# Editing a minibinder against ammonia monooxygenase

The target was bacterial ammonia monooxygenase.

Target sequence: MPKIMEAAGKLNWTFFCPGCQHHHGISTIPPGPVWIFNGDVNSPTFSPSLMVKRGPKCDPVTHLAPKGAPGQVCHSFIRGGKIQFLNDCTHELAGQTVDMVDED

Starting binder: GFNMTIEDALNIKTYEGLGEAQREIFRALKRGEISADQVIDFELAIAEKYFPVDSPLFEGVPPFKHLSEKQKKETKAEMRELLERMAQ

Predicted complex (target, then binder):
């Protein structure tokens, strides 16, 4: 089963991140940051690492974040169909290695 | 042959020019004119200058400077192996 899906545009690969509970994009095409890809959608490796930053979590009703709230970080290696989360992730899977989720 | 320096790549003024430079770097690798390590140096320098990790405009960036020295060494070895396979 593939672990990644091709998408249109600069971020031409997508995958579900179980740490962030949504999809991330990766680019293997210029211009801009380019990841080197092993070409295996069933056991993908992208190099170097991936860091995704987002703003602070917001209250789902008010759409406001607490003043001074820290941003969200997801920092990982994607190797052989696994995601190795580094310790600087702000989610509950920080420091853990998990299998990538199959894409339908 | 291939004659672009790191300094040349770091002085590109347009997004389209950057794309053409990067495509030429990968073509030169395929032609055997530069090594995988040279590609790594180009791509990491480009990422560091044009796409800093704390930019709100990009979701994913290769934040090489935030890795330990051991992780950097392992990551460069990984990039080299992948690039060498691409060049076959």

All structures and binding outcomes here were computed, not measured.

## Alanine in place of Leu18, glutamine in place of Leu82

Under this variant, interaction with the target was predicted to be strongly disfavoured relative to the starting binder, which remained the reference. In binder helix 4, Leu82 had rested on target Ile36 and Asn38. Glutamine kept the Ile36 contact and hydrogen-bonded to target Ser47 and the backbone of Ile36 and Thr45. Ala18, in helix 2, met target Pro33. The new bonds may not have repaid the cost of burying a polar group, though neither edit was tested alone.

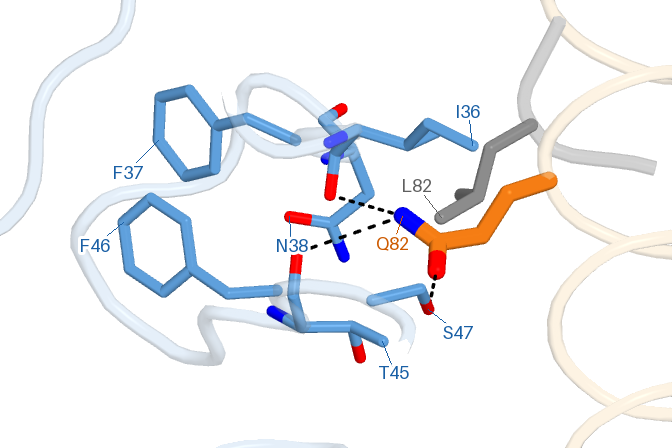
Glutamine (orange) in place of Leu82 (gray), with target residues including Ile36, Thr45 and Ser47 in blue. Dashes in these pictures mark polar contacts in a single prediction; the text goes by what most predictions agree on, which may be fewer bonds.

## Tyrosine in place of both Phe26 and Leu67

The model indicated improved binding, and this variant became the reference. Binder loop residue Tyr67 still touched target Phe77 and added hydrogen bonds to the side chain and backbone of target Ser49. In helix 2, Tyr26 loosened phenylalanine's contact with target Val34 and Ile36. The Ser49 bonds were a plausible but unisolated source of the gain.

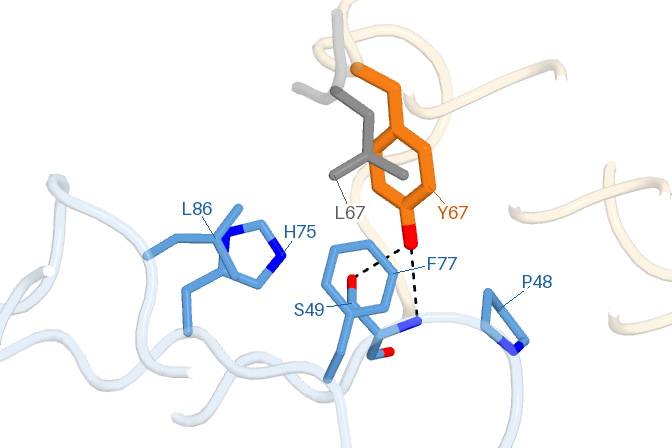
Tyrosine in place of Leu67, with target Ser49, Phe77 and Leu86.

## Aspartate in place of Arg23

The predicted outcome was a large loss of binding. Arg23, in binder helix 2, had lain against target Pro30, which aspartate hardly reached. Shorter reach, reversed charge or both probably explained the loss.

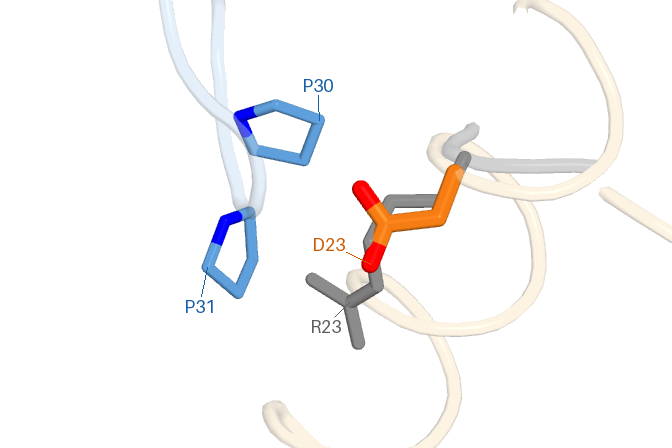
Aspartate in place of Arg23, with target Pro30 and Pro31.

## Tyrosine in place of both Glu43 and Phe51, phenylalanine in place of Glu78

Versus the reference, this variant was predicted to be a much weaker binder. Glu78, in helix 4, had formed a salt bridge with target Arg79 and a hydrogen bond with target Ser47; phenylalanine merely leaned on Arg79. Binder Tyr43 and Tyr51 gained hydrogen bonds to the target backbone at Val34 and Gly32, respectively. The added rings may have fitted poorly, but their effects could not be separated.

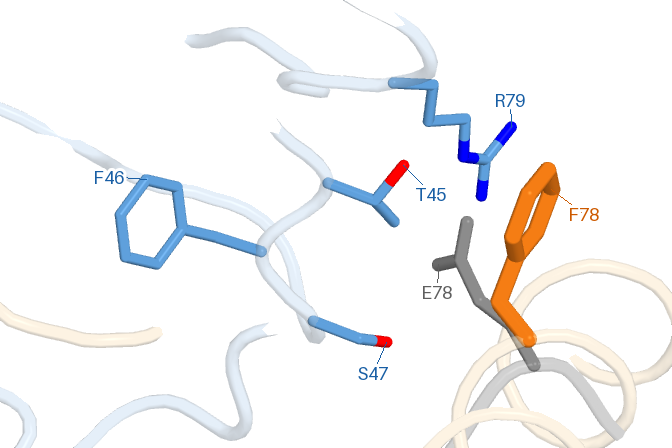
Phenylalanine in place of Glu78, with target Thr45, Ser47 and Arg79.

## Aspartate in place of Pro63

In the modelled complex this edit enhanced affinity, and it was carried forward. Pro63, in the binder's strand, had sat against target Met51 and His75. Aspartate kept the Met51 contact, hydrogen-bonded to His75 and paired backbone to backbone with target Ser49. Unlike proline, it offers both a backbone NH and a carboxylate, which likely suited this target strand and outweighed losses such as binder Gly60's backbone bond to Met51.

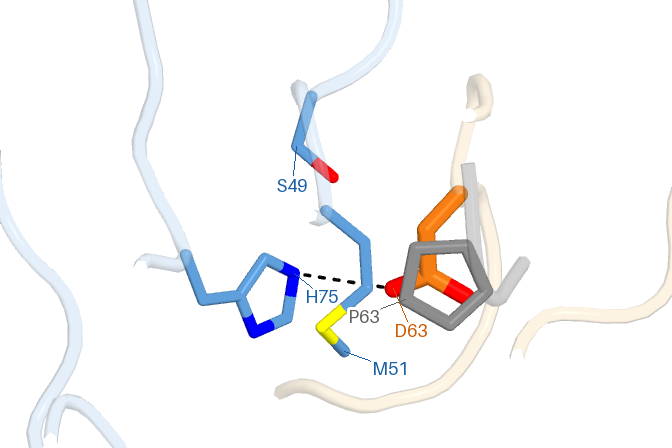
Aspartate in place of Pro63, with target Ser49, Met51 and His75.

## Glycine in place of Glu59, isoleucine in place of Gly60, leucine in place of Met86

These edits tended to leave predicted binding alone and were not kept. Binder Gly59 gained a backbone bond to target Lys53, and Ile60 settled against target Trp35 and Val52, where glycine had made only glancing contact. Leu86, like methionine, scarcely reached target Ile36. The added contacts did not explain the unchanged result.

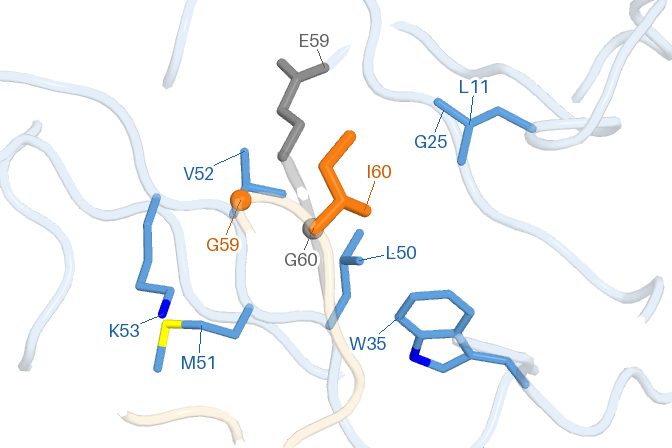
Isoleucine in place of Gly60 and glycine in place of Glu59, with target Trp35, Val52 and Lys53.

## Alanine in place of Gly60, threonine in place of Gln71

Under this variant, the interaction was expected to be unaffected, and the reference stood. Binder Ala60 only grazed the target, as glycine had, while Thr71 in helix 4 preserved the contact with target Phe77.

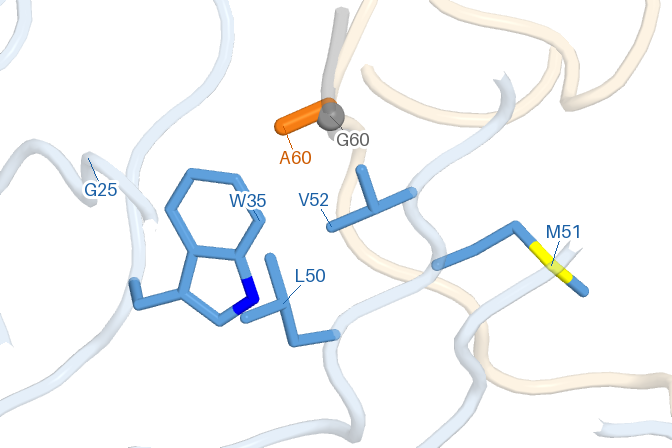
Alanine in place of Gly60, with target Trp35, Leu50 and Val52.

## Leucine in place of Phe58, valine in place of Phe64, arginine in place of Gln71

The model indicated impaired binding. Binder loop residue 58 lost its hold on target Pro33, while Val64 still met target Pro48, and Arg71 reached target Leu86 as well as Phe77. Binder Asp63 also lost its backbone pairing with target Ser49. Removing two rings flanking the binder's strand may have unsettled it, although arginine could have contributed.

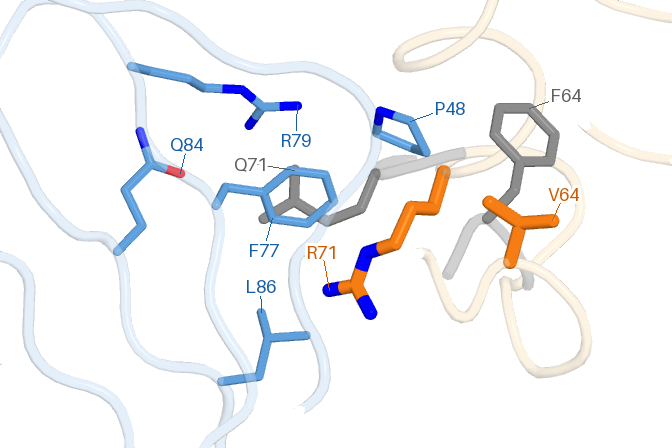
Arginine in place of Gln71 and valine in place of Phe64, with target Pro48, Phe77 and Leu86.

## Threonine in place of Gln22, phenylalanine in place of Glu59

The computed outcome was a large loss of binding. In binder helix 2, Thr22 stayed on target Pro30 but lost glutamine's hydrogen bond to the target Gly32 backbone, probably for lack of reach. Phe59 made firmer contact than glutamate had, lying on target Val52 and Arg54. Either edit could have been responsible.

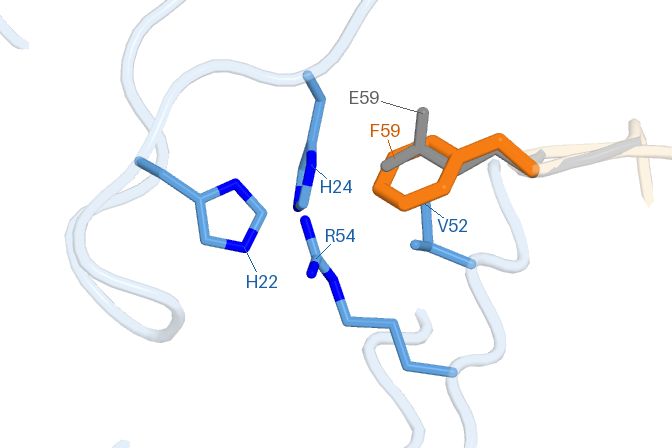
Phenylalanine in place of Glu59, with target Val52 and Arg54.

## Histidine in place of Glu43, isoleucine in place of Gly60, leucine in place of Tyr67

Versus the reference, this variant was predicted to be the stronger binder, and all three edits were kept. In helix 3, His43 lay against target Val34 and Ile36, a nonpolar patch that glutamate had hardly engaged and that plausibly preferred a ring to a charge. Binder Ile60 made only light contacts, and the restored Leu67 held target Phe77 but let go of Leu86. Binder Val53 and Ser55 gained backbone bonds to target Lys53, as they had without benefit in the earlier Ile60 variant. No single edit could be credited.

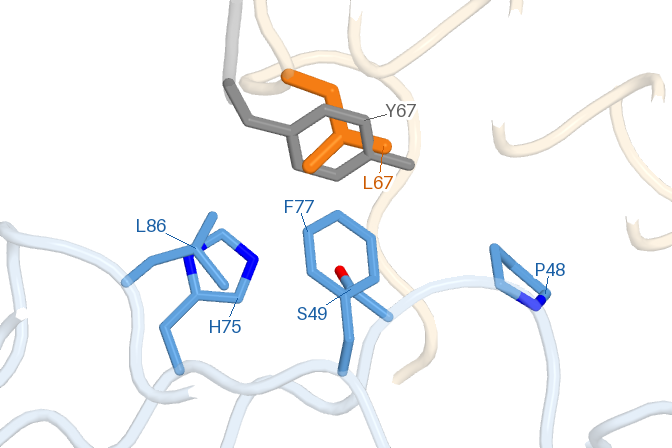
Leucine in place of Tyr67, with target Ser49, Phe77 and Leu86.

## Histidine in place of Ile60, arginine in place of Gln71, lysine in place of Leu82

In the modelled complex this variant sharply reduced affinity. None of the new residues held a stable target contact, whereas binder Gln71 had touched target Phe77, and Leu82 had covered target Ile36, Asn38 and Thr45. A charge beside Ile36 may have been costly, but the disruption was too widespread to assign.

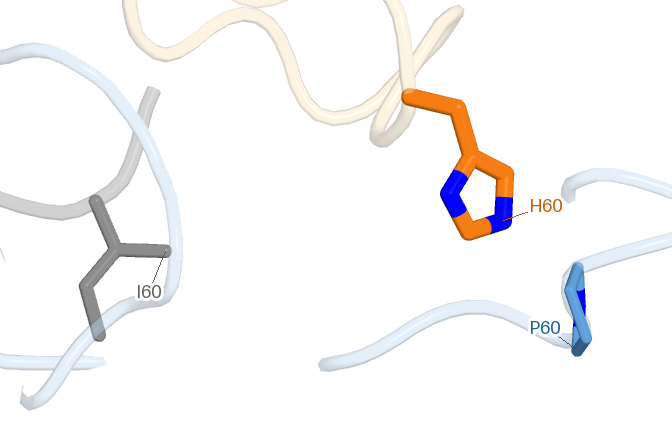
Histidine in place of binder Ile60, with target Pro60 and the old binder overlaid on the new pose.

## Proline in place of Tyr26, glutamate in place of Gln71, methionine in place of Leu82

These edits tended to leave computed binding unchanged and were set aside. Binder Met82 covered the same target residues as leucine, consistent with a preference for a nonpolar chain there. Glu71 retained target Phe77. Pro26 made no lasting contact, but tyrosine had only brushed target Ile36, so there was little to lose.

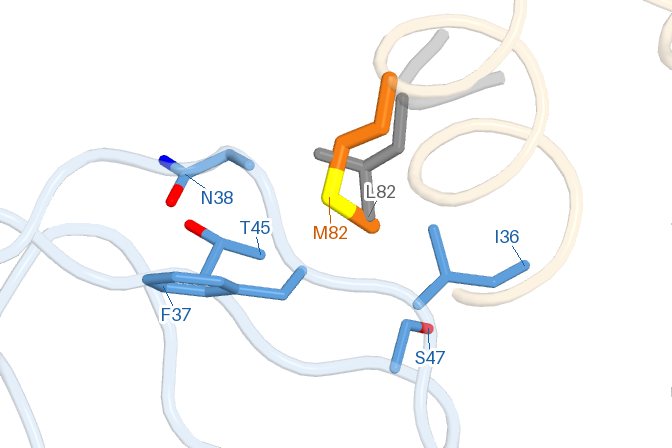
Methionine in place of Leu82, with target Ile36, Asn38 and Thr45.

## Glutamine in place of Arg23, valine in place of Phe51

Under this variant, the interaction was predicted to be disfavoured. Binder Gln23 still touched target Pro30 but lacked the hydrogen bond that arginine made to its backbone in this reference. Loop residue Val51 fell away from target Gly32 and Pro33, where binder Tyr50 stepped in. Binder Val53 and Ser55 lost their bonds to target Lys53, suggesting that the loop had shifted at some cost.

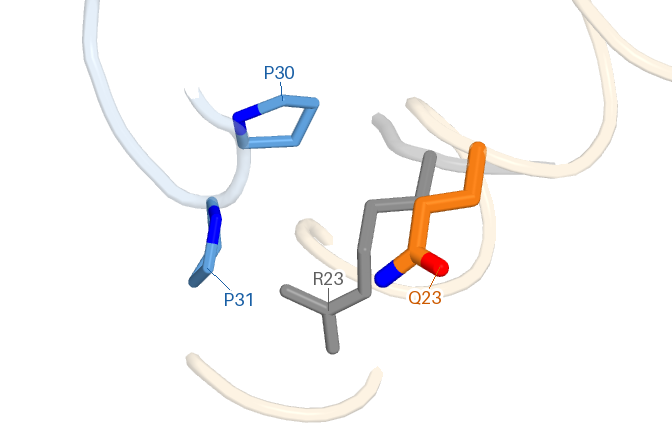
Glutamine in place of Arg23, with target Pro30 and Pro31.

## Leucine in place of Val61, aspartate in place of Pro62

The model indicated severely impaired binding. Binder Pro62 had nestled among target Pro33, Trp35 and Pro48; aspartate kept only Pro48. Leu61 preserved the backbone bond to target Met51 but not valine's packing there, and binder Asp63 lost its pairing with target Ser49. A carboxylate in a nonpolar pocket was a likely cause, though not an isolated one.

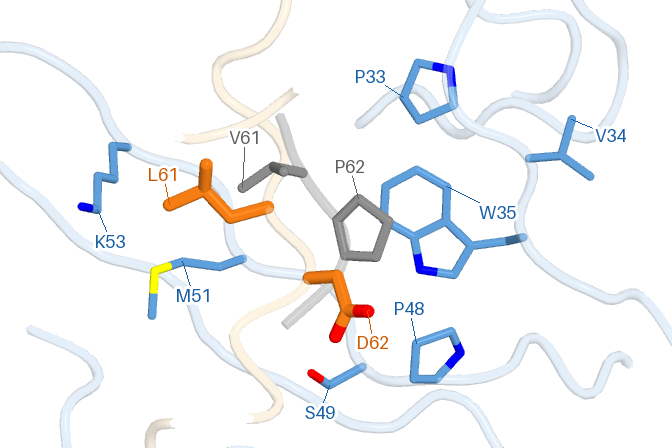
Leucine in place of Val61 and aspartate in place of Pro62, with target Pro33, Trp35, Pro48 and Met51.

## Tyrosine in place of Phe51

The predicted outcome was no real change in binding, so Phe51 stayed. Tyrosine kept the ring against target Gly32 and Pro33 and added a hydrogen bond to the Gly32 backbone, perhaps merely replacing one to water. This edit alone was thus unlikely to explain the earlier loss with binder Tyr43 and Phe78.

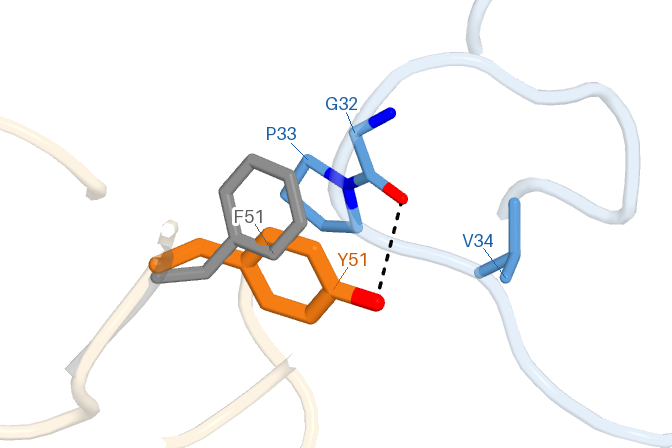
Tyrosine in place of Phe51, with target Gly32, Pro33 and Val34.

## Leucine in place of Glu78

Versus the reference, this variant was predicted to be an equally good binder, and it was not adopted. Leucine gave up the salt bridge to target Arg79 and the hydrogen bond to target Ser47, yet still lay against target Thr45 and Arg79. Those polar bonds apparently added little, so the loss in the Phe78 variant more likely reflected ring bulk or its accompanying edits.

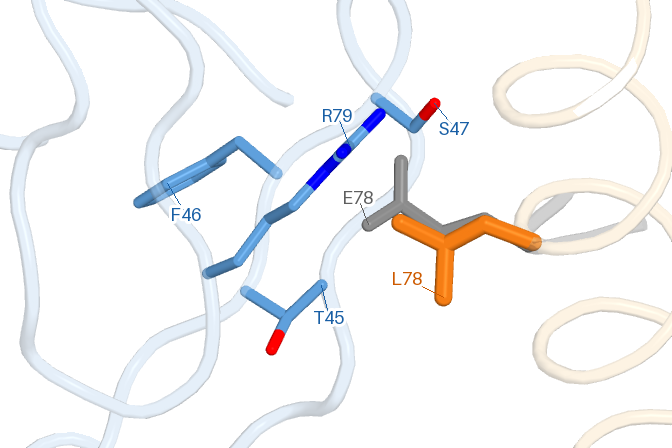
Leucine in place of Glu78, with target Thr45, Ser47 and Arg79.

## The resulting design

The best design carried tyrosine in place of Phe26, histidine in place of Glu43, isoleucine in place of Gly60 and aspartate in place of Pro63. It was predicted to bind far better than the start.

Final binder: GFNMTIEDALNIKTYEGLGEAQREIYRALKRGEISADQVIDFHLAIAEKYFPVDSPLFEIVPDFKHLSEKQKKETKAEMRELLERMAQ

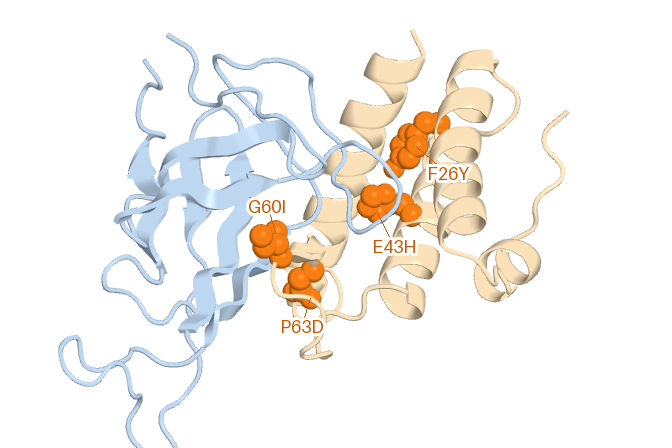
The final complex, with the target pale blue, the binder pale orange and side chains differing from the start as orange spheres.

## What the predictions favoured

The predictions favoured a binder strand paired with the target's, with Val61 bonded to target Met51 and Asp63 to target Ser49 and His75. Aspartate in place of Pro63 was the only edit to improve predicted binding when tested alone. Between those two binder residues, Pro62 suited the nonpolar pocket at target Trp35.

On the target's Pro30 to Pro33 loop, the better designs placed the long hydrogen-bond donors Gln22 and Arg23 and an aromatic ring at binder position 51. Around target Ile36 they placed His43 and leucine or methionine at binder position 82. Binder position 78 accepted glutamate or leucine, and position 71 tolerated glutamine, threonine or glutamate.

The clearest thing to avoid was aspartate at binder position 23. Combined edits also argued, less directly, against charge at 62, polar side chains at 82, arginine at 71, phenylalanine at 59 or 78, and smaller side chains at 22, 51, 58 and 64. Extra hydrogen bonds did not by themselves ensure better predicted binding.